# A helical minibinder against a STAS/SEC14 domain-containing protein

The starting design is a 66-residue minibinder that lays two helices against its target, a STAS/SEC14 domain-containing protein from Microscillaceae.

Target sequence: MKNVLKDTQFNTYYFYEEAGLFLFDYKPSTETMSQAEYQTFIEELKDLTLEKKPRFIVDYSVHRMYIVDPEMQEWTVQQLAPAWIGFGLQKYCQILAKDLVSNLSGQQTVQEAHKIPNMFETKFFESMDHALGWFGISVDVDI

Starting binder sequence: DEDAIEFARFMAFFKKKLEYLMEKLEEALKDGDDEKVEHILEKIVRLFKVFLKQYDAFIEKRKKKQ

In silico complex, binder last:
Amino acid sequence: MKNVLKDTQFNTYYFYEEAGLFLFDYKPSTETMSQAEYQTFIEELKDLTLEKKPRFIVDYSVHRMYIVDPEMQEWTVQQLAPAWIGFGLQKYCQILAKDLVSNLSGQQTVQEAHKIPNMFETKFFESMDHALGWFGISVDVDI
Amino acid sequence: DEDAIEFARFMAFFKKKLEYLMEKLEEALKDGDDEKVEHILEKIVRLFKVFLKQYDAFIEKRKKKQ
């Protein structure tokens, strides 16, 4: 319809082809998300980004309620970072979660990625406008 | 000590989240909702693991400043 690739109980995935922007969100329903469901989401995210090979990724975490423990932080990085490095991702950012503990767990996850050589650039923002400015693109996102 | 004040603020957030989860756990136990009880306990475990990782980072940061 608009730029929605897929819409699930926990996440919506968007791709803006002209800009090369891949955007995924978390829904408030992530309050009830299990570890198995989190892993399914990460595997799905990996598959979709491998298909689209975006230039830019936005992790829209504002409504995320899931707390990512250190084991899952490391696992998440090992699933996603090699794939994203492999297709030449330029920039990733996370729009910060409002839930303070979920937010911390998300920041810890990105920090785990710093252990991998040849990483793409990563930043955190409070708003989409700042993220789009950092990418240097003009896109009317549906969030 | 900026590091200690920052960590104390984090501990306040941790305490508030734990109190909330404990309240929800008590409600689930009263309701006899075993699935919800298991979910909340798992969330509490994740909360503690995130806290411990942050504590380790705080301790390491203080060692480097000595």

All complexes are modeled, and every binding outcome is a prediction drawn from them rather than a measurement.

On the binder's first helix, F10 and F13 rest on target L104 and L100, while K17 pairs with target D99. The second helix makes most of the contacts. Its H39 and K43 meet target E31, R46 and K49 follow the target from Y66 to P70, and L47, V50, K53 and Q54 face the target helix bearing V101, L104, Q108 and E112.

Each mutant is made from and compared with the reference, the best design so far, beginning with this one.

## K17A

K17A, in the first helix, is expected to reduce affinity. The lysine forms a salt bridge with target D99 and lies against target V101. Alanine has no charge and only grazes V101, so the cost probably reflects the loss of ion pairing, nonpolar contact or both.

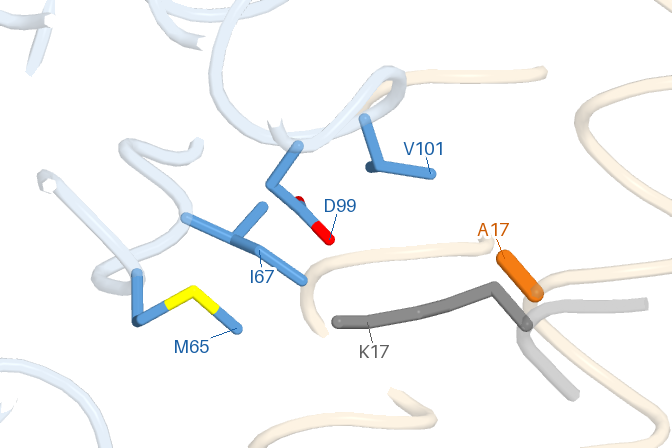
K17A near target D99 and V101, with the old side chain gray, the new one orange and target residues blue. Here and below, any dashes link polar atoms that lie close in one sampled model; only those that persist from model to model count as bonds in the text.

## R46K+V50F

The double mutant R46K+V50F is a far poorer predicted binder. In the reference, R46 lines target Y66, I67 and D69 and hydrogen-bonds to the I67 backbone, while V50 meets target L104 and Q108. The mutant cannot be placed reliably. Lysine offers fewer hydrogen-bonding options than arginine, and phenylalanine may be too bulky, but their effects cannot be separated.

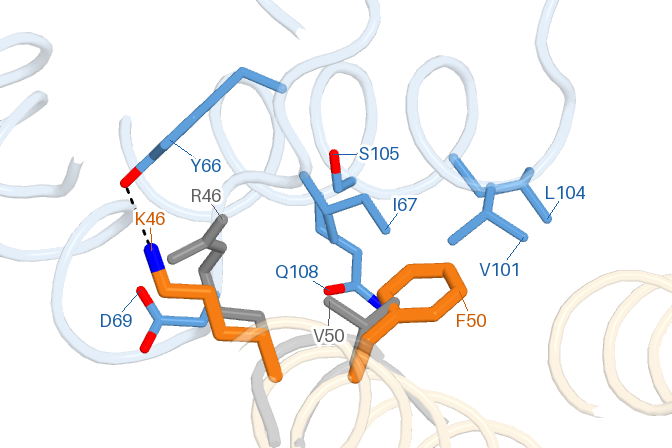
R46K and V50F with target Y66, I67, D69, L104 and Q108.

## F14L+H39N

F14L+H39N is computed to be favorable and becomes the reference. Binder position 14 makes no lasting target contact with either side chain. At position 39, asparagine still rests on target T32, but its hydrogen bond goes to the backbone of T32 instead of E31. The smaller amide may suit this backbone better, although F14L could contribute indirectly.

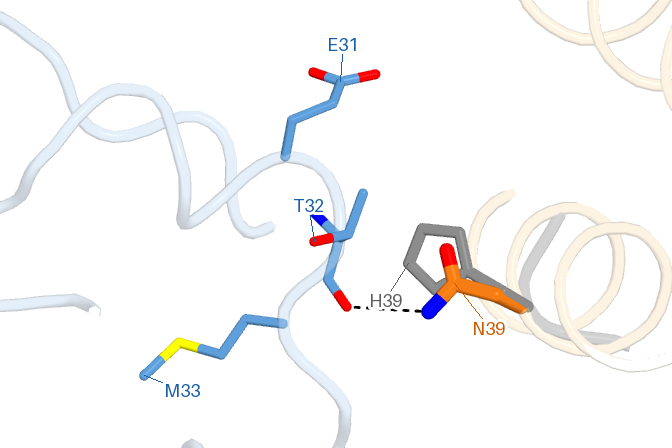
H39N beside target E31, T32 and M33.

## K17Y+Q54E

Combining K17Y with Q54E is expected to reduce affinity sharply. No dependable binding geometry emerges. Tyrosine removes the positive charge that pairs with target D99, and glutamate puts a negative charge where Q54 touches target L104 and hydrogen-bonds to target Q108. Either change could be responsible.

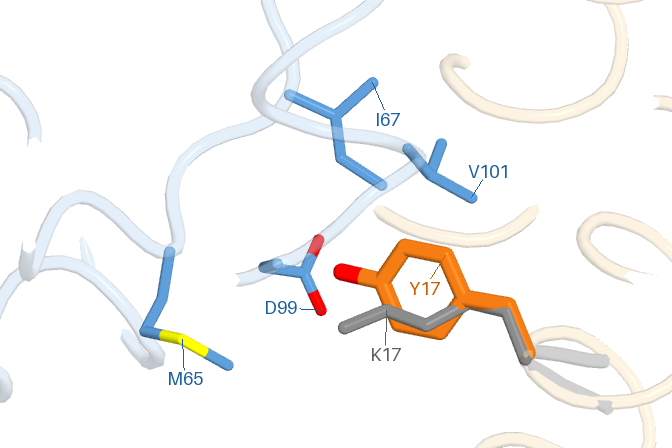
K17Y laid onto the earlier design's pose, with target M65, I67, D99 and V101.

## K17N+K49Q

K17N+K49Q is computed to be strongly unfavorable. The binder adopts a different pose, in which N17 hydrogen-bonds to target Q108 in place of the lysine's contacts with D99 and V101. Binder Q49 loses the hold on target D69 and P70. Removing two positive charges that lie near aspartates may leave the original orientation less well anchored.

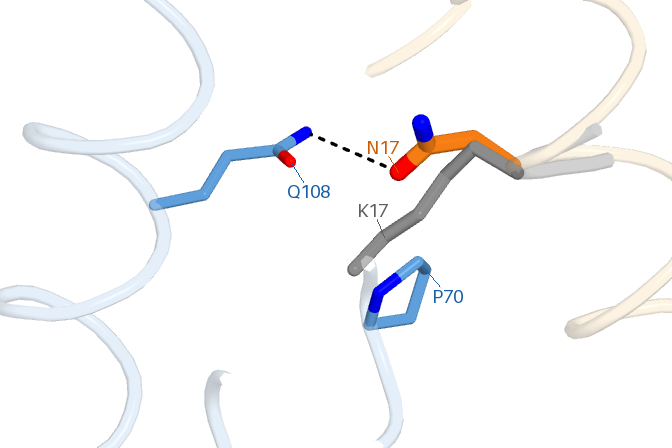
K17N with target P70 and Q108, the old binder laid onto the new pose.

## K43Q

K43Q, in the second helix, gives a better predicted binder and is carried forward. The lysine makes a salt bridge with target E31 and a hydrogen bond to its backbone. Glutamine gives up the charge but bonds to the backbones of target E31, M65 and I67, while still packing against I67.

An amide can both donate and accept hydrogen bonds, which plausibly suits this cluster of backbone groups. Elsewhere, binder K17 gains packing against target D99, K36 reaches target T32, and K49 forms a salt bridge with target D69.

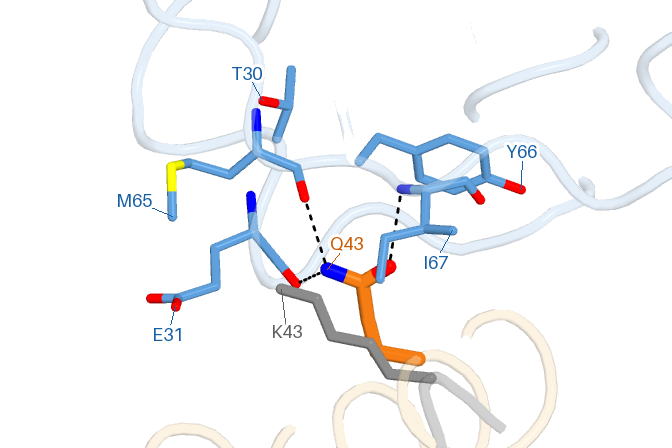
K43Q among target E31, M65, Y66 and I67.

## E42K+V50H

A large loss of affinity is predicted for E42K+V50H. In the reference, E42 only brushes target Q35, whereas V50 nestles against target I67 and L104. A larger, polar histidine between these nonpolar groups seems the likelier problem, but the mutant's placement is uncertain and the charge reversal may also matter.

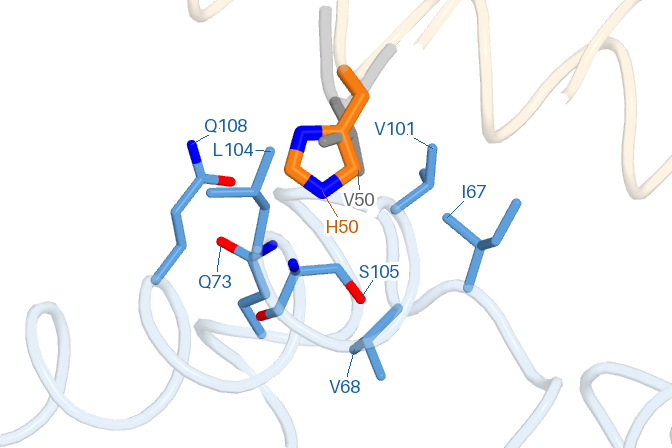
V50H with target I67, L104, S105 and Q108.

## K17Y

On its own, K17Y is computed to be highly unfavorable. The ring contacts target I67, D99 and V101, but the salt bridge is gone. Binder Y20 and K36 also lose their packing against target E31 and T32, and Q43 loses its bond to the target M65 backbone. Added aromatic contact apparently cannot make up for the missing charge and the wider disturbance.

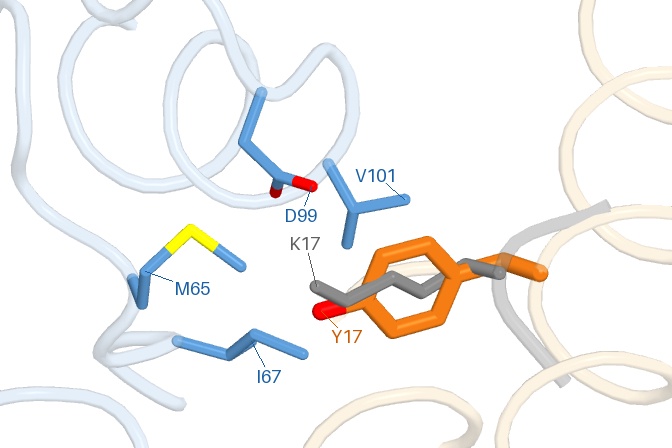
K17Y beside target M65, I67, D99 and V101.

## F13I+V37A

F13I+V37A is expected to enhance affinity, and both mutations join the reference. Isoleucine rests on target L100 just as phenylalanine does, and binder position 37 has no persistent target contact before or after. Alanine generally favors helices more than valine, but the contacts do not explain the gain or show which mutation supplies it.

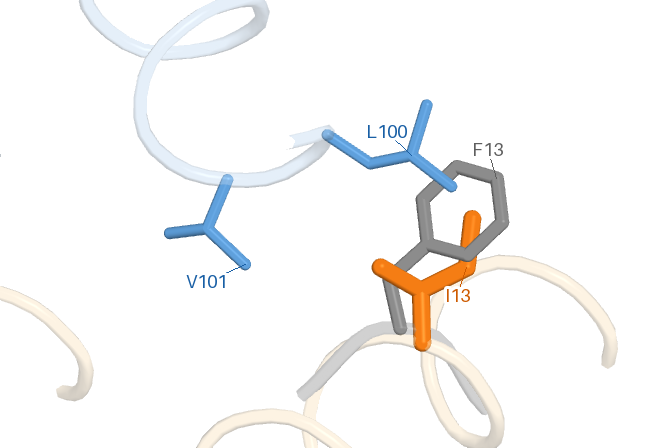
F13I next to target L100 and V101.

## Q43Y+V50Y

Q43Y+V50Y makes a much poorer predicted binder. Y43 keeps the hydrogen bond to the target M65 backbone but loses those to E31 and I67. Binder Y50 retains target L104 and S105 while giving up I67 and the bond to Q108. Although binder L14 now reaches target V101, K17, K49 and K53 all shed contacts, suggesting that the interface shifts to accommodate the rings.

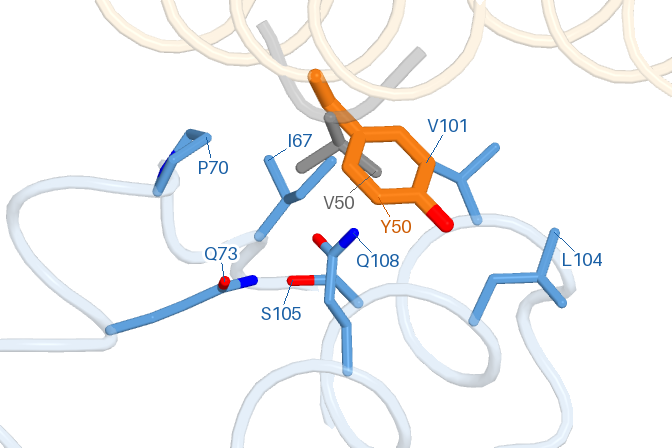
V50Y among target I67, L104, S105 and Q108.

## Q43W

The single mutation Q43W is expected to reduce affinity greatly. Tryptophan leans on target T32 and makes none of glutamine's bonds to the E31, M65 and I67 backbones. Nearby, binder N39 loses its bond to the target T32 backbone. This site appears to reward well-placed polar groups over a large ring surface.

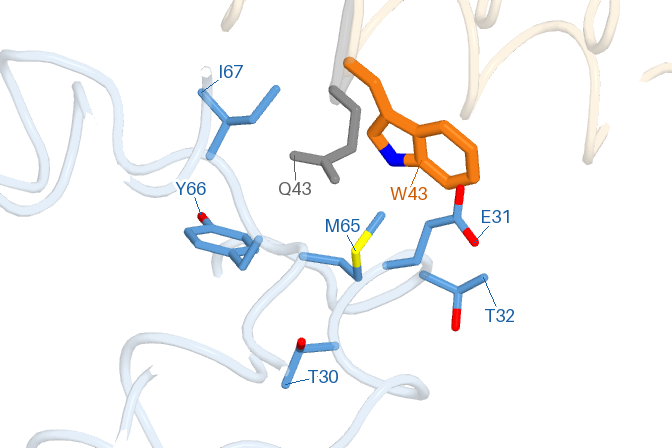
Q43W with target E31, T32, M65 and I67.

## E42T+V50Y

The computed effect of E42T+V50Y is strongly unfavorable. Threonine forfeits only glancing contacts with target S34 and Q35. Binder Y50 again lacks valine's contacts with target I67 and Q108, and R46 trades its bond to the target I67 backbone for one to Y66. A second setback with V50Y implicates the tyrosine, though neither mutant isolates it.

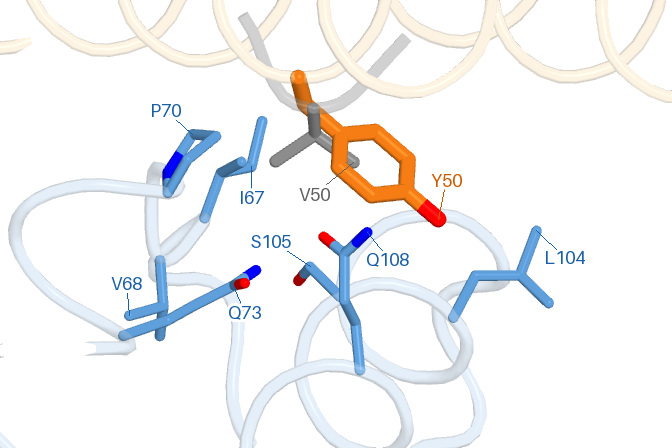
V50Y near target I67, P70, L104, S105 and Q108.

## R46L+L47K

Predicted affinity falls steeply with R46L+L47K. The modeling yields no trustworthy complex. A leucine side chain cannot reproduce the hydrogen bonds from R46 to the target M33 and I67 backbones, and lysine brings a charge to where L47 meets the nonpolar target V101. Both are plausible mismatches.

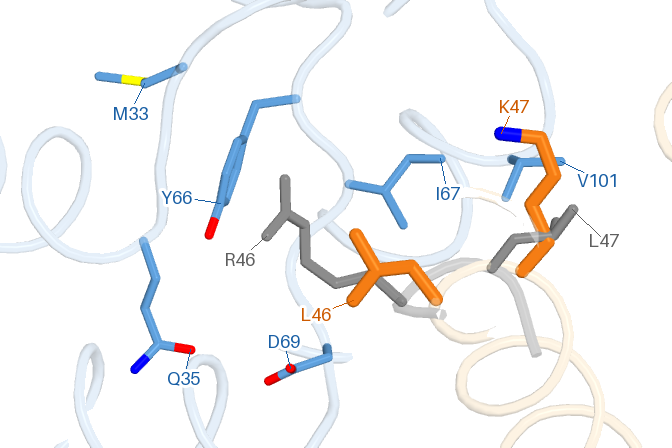
R46L and L47K with target M33, Y66, I67, D69 and V101.

## K17Y+K53T

K17Y+K53T is a far poorer predicted binder. Y17 packs against target M65, I67 and V101 and bonds to the M65 backbone, but the D99 salt bridge is lost. The short T53 barely reaches target P70 and Q108, and lacks lysine's hydrogen bond to Q73 and salt bridge to E112. Since K17Y is already very costly alone, the share due to K53T is unclear.

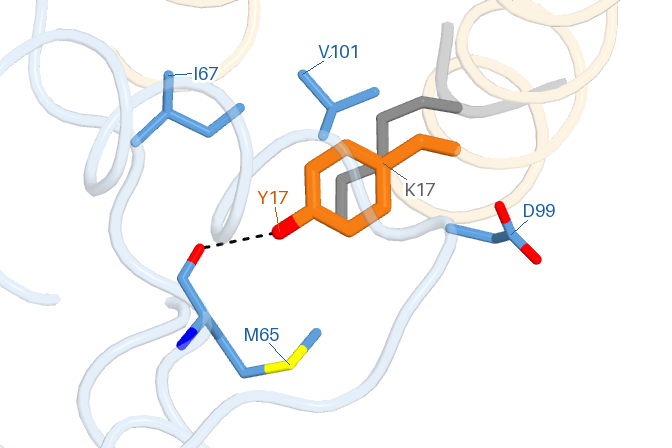
K17Y among target M65, I67, D99 and V101.

## K49E

K49E leaves predicted affinity about the same, and the reference keeps its lysine. Glutamate still lies against target D69 and P70, but a like charge now sits beside D69 in place of the salt bridge. This tolerance suggests that the ion pair contributes little, perhaps because water screens it.

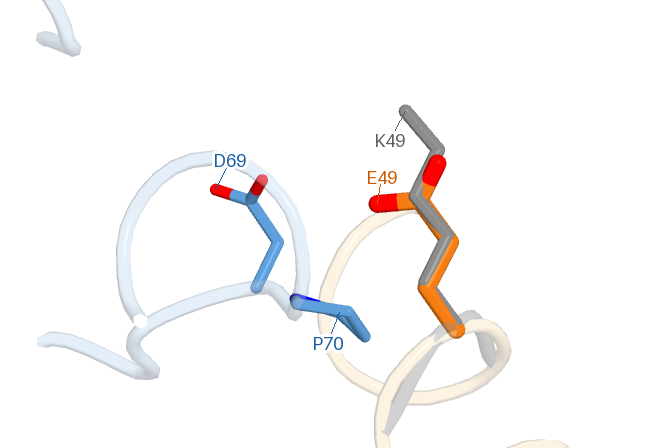
K49E beside target D69 and P70.

## K36E+V50N

Together, K36E and V50N are computed to be very unfavorable. The mutant has no well-defined position on the target. In the reference, K36 touches target T32, and V50 fits against target I67, L104 and S105. Asparagine is close to valine in size, so polarity may be the difficulty here, though the charge reversal could share the blame.

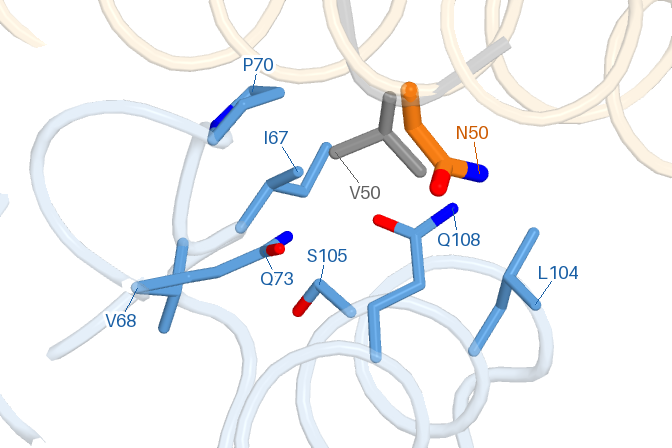
V50N laid onto the earlier design's pose, with target I67, L104, S105 and Q108.

## F10Y+Q43E

F10Y+Q43E is expected to reduce affinity. Y10 preserves the packing against target L104, whereas E43 only skims target E31, M65 and I67. Glutamate has nearly the shape of glutamine but cannot donate hydrogen bonds to backbone carbonyls. That is the likelier cause, although F10Y is not tested alone.

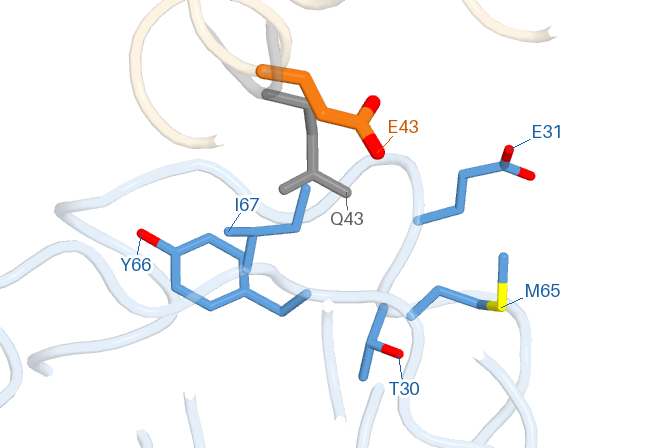
Q43E near target E31, M65, Y66 and I67.

## The final design

The best design carries F13I+F14L+V37A+H39N+K43Q. It is a far better predicted binder than the starting design, and its interface is modeled with confidence.

Final binder sequence: DEDAIEFARFMAILKKKLEYLMEKLEEALKDGDDEKAENILEQIVRLFKVFLKQYDAFIEKRKKKQ

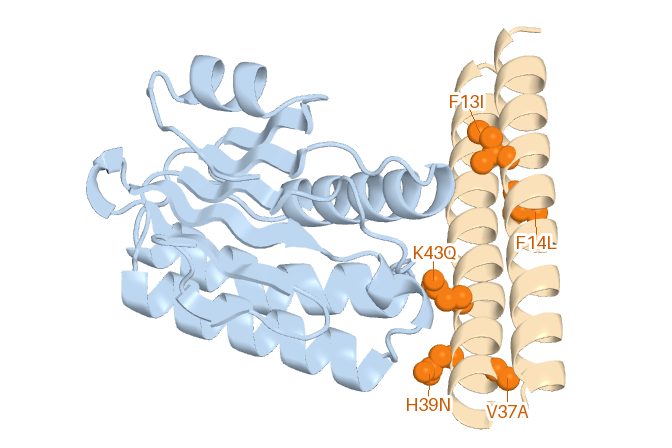
The final complex, with the target pale blue, the binder pale orange and side chains that differ from the start as orange spheres.

## What this target wants from a binder

The predictions favor neutral amides facing the target's backbone. The clearest case is binder Q43, which links target E31, M65 and I67 and outperforms both lysine and tryptophan. Binder N39 fits the same pattern, though its gain comes in a double mutant. The predictions also favor lysine at binder position 17, paired with target D99, over alanine or tyrosine.

Evidence from paired mutations supports keeping the small, nonpolar V50 against target I67 and L104, R46 along the target's Y66 loop, L47 on target V101, and K53 within reach of target Q73 and E112. Nonpolar side chains at binder positions 10 and 13 cover target L104 and L100, while position 49 tolerates either charge. On these predictions, the changes to avoid are removing the lysine at 17, placing a ring or a charge at 43, and introducing bulk or polarity at 50.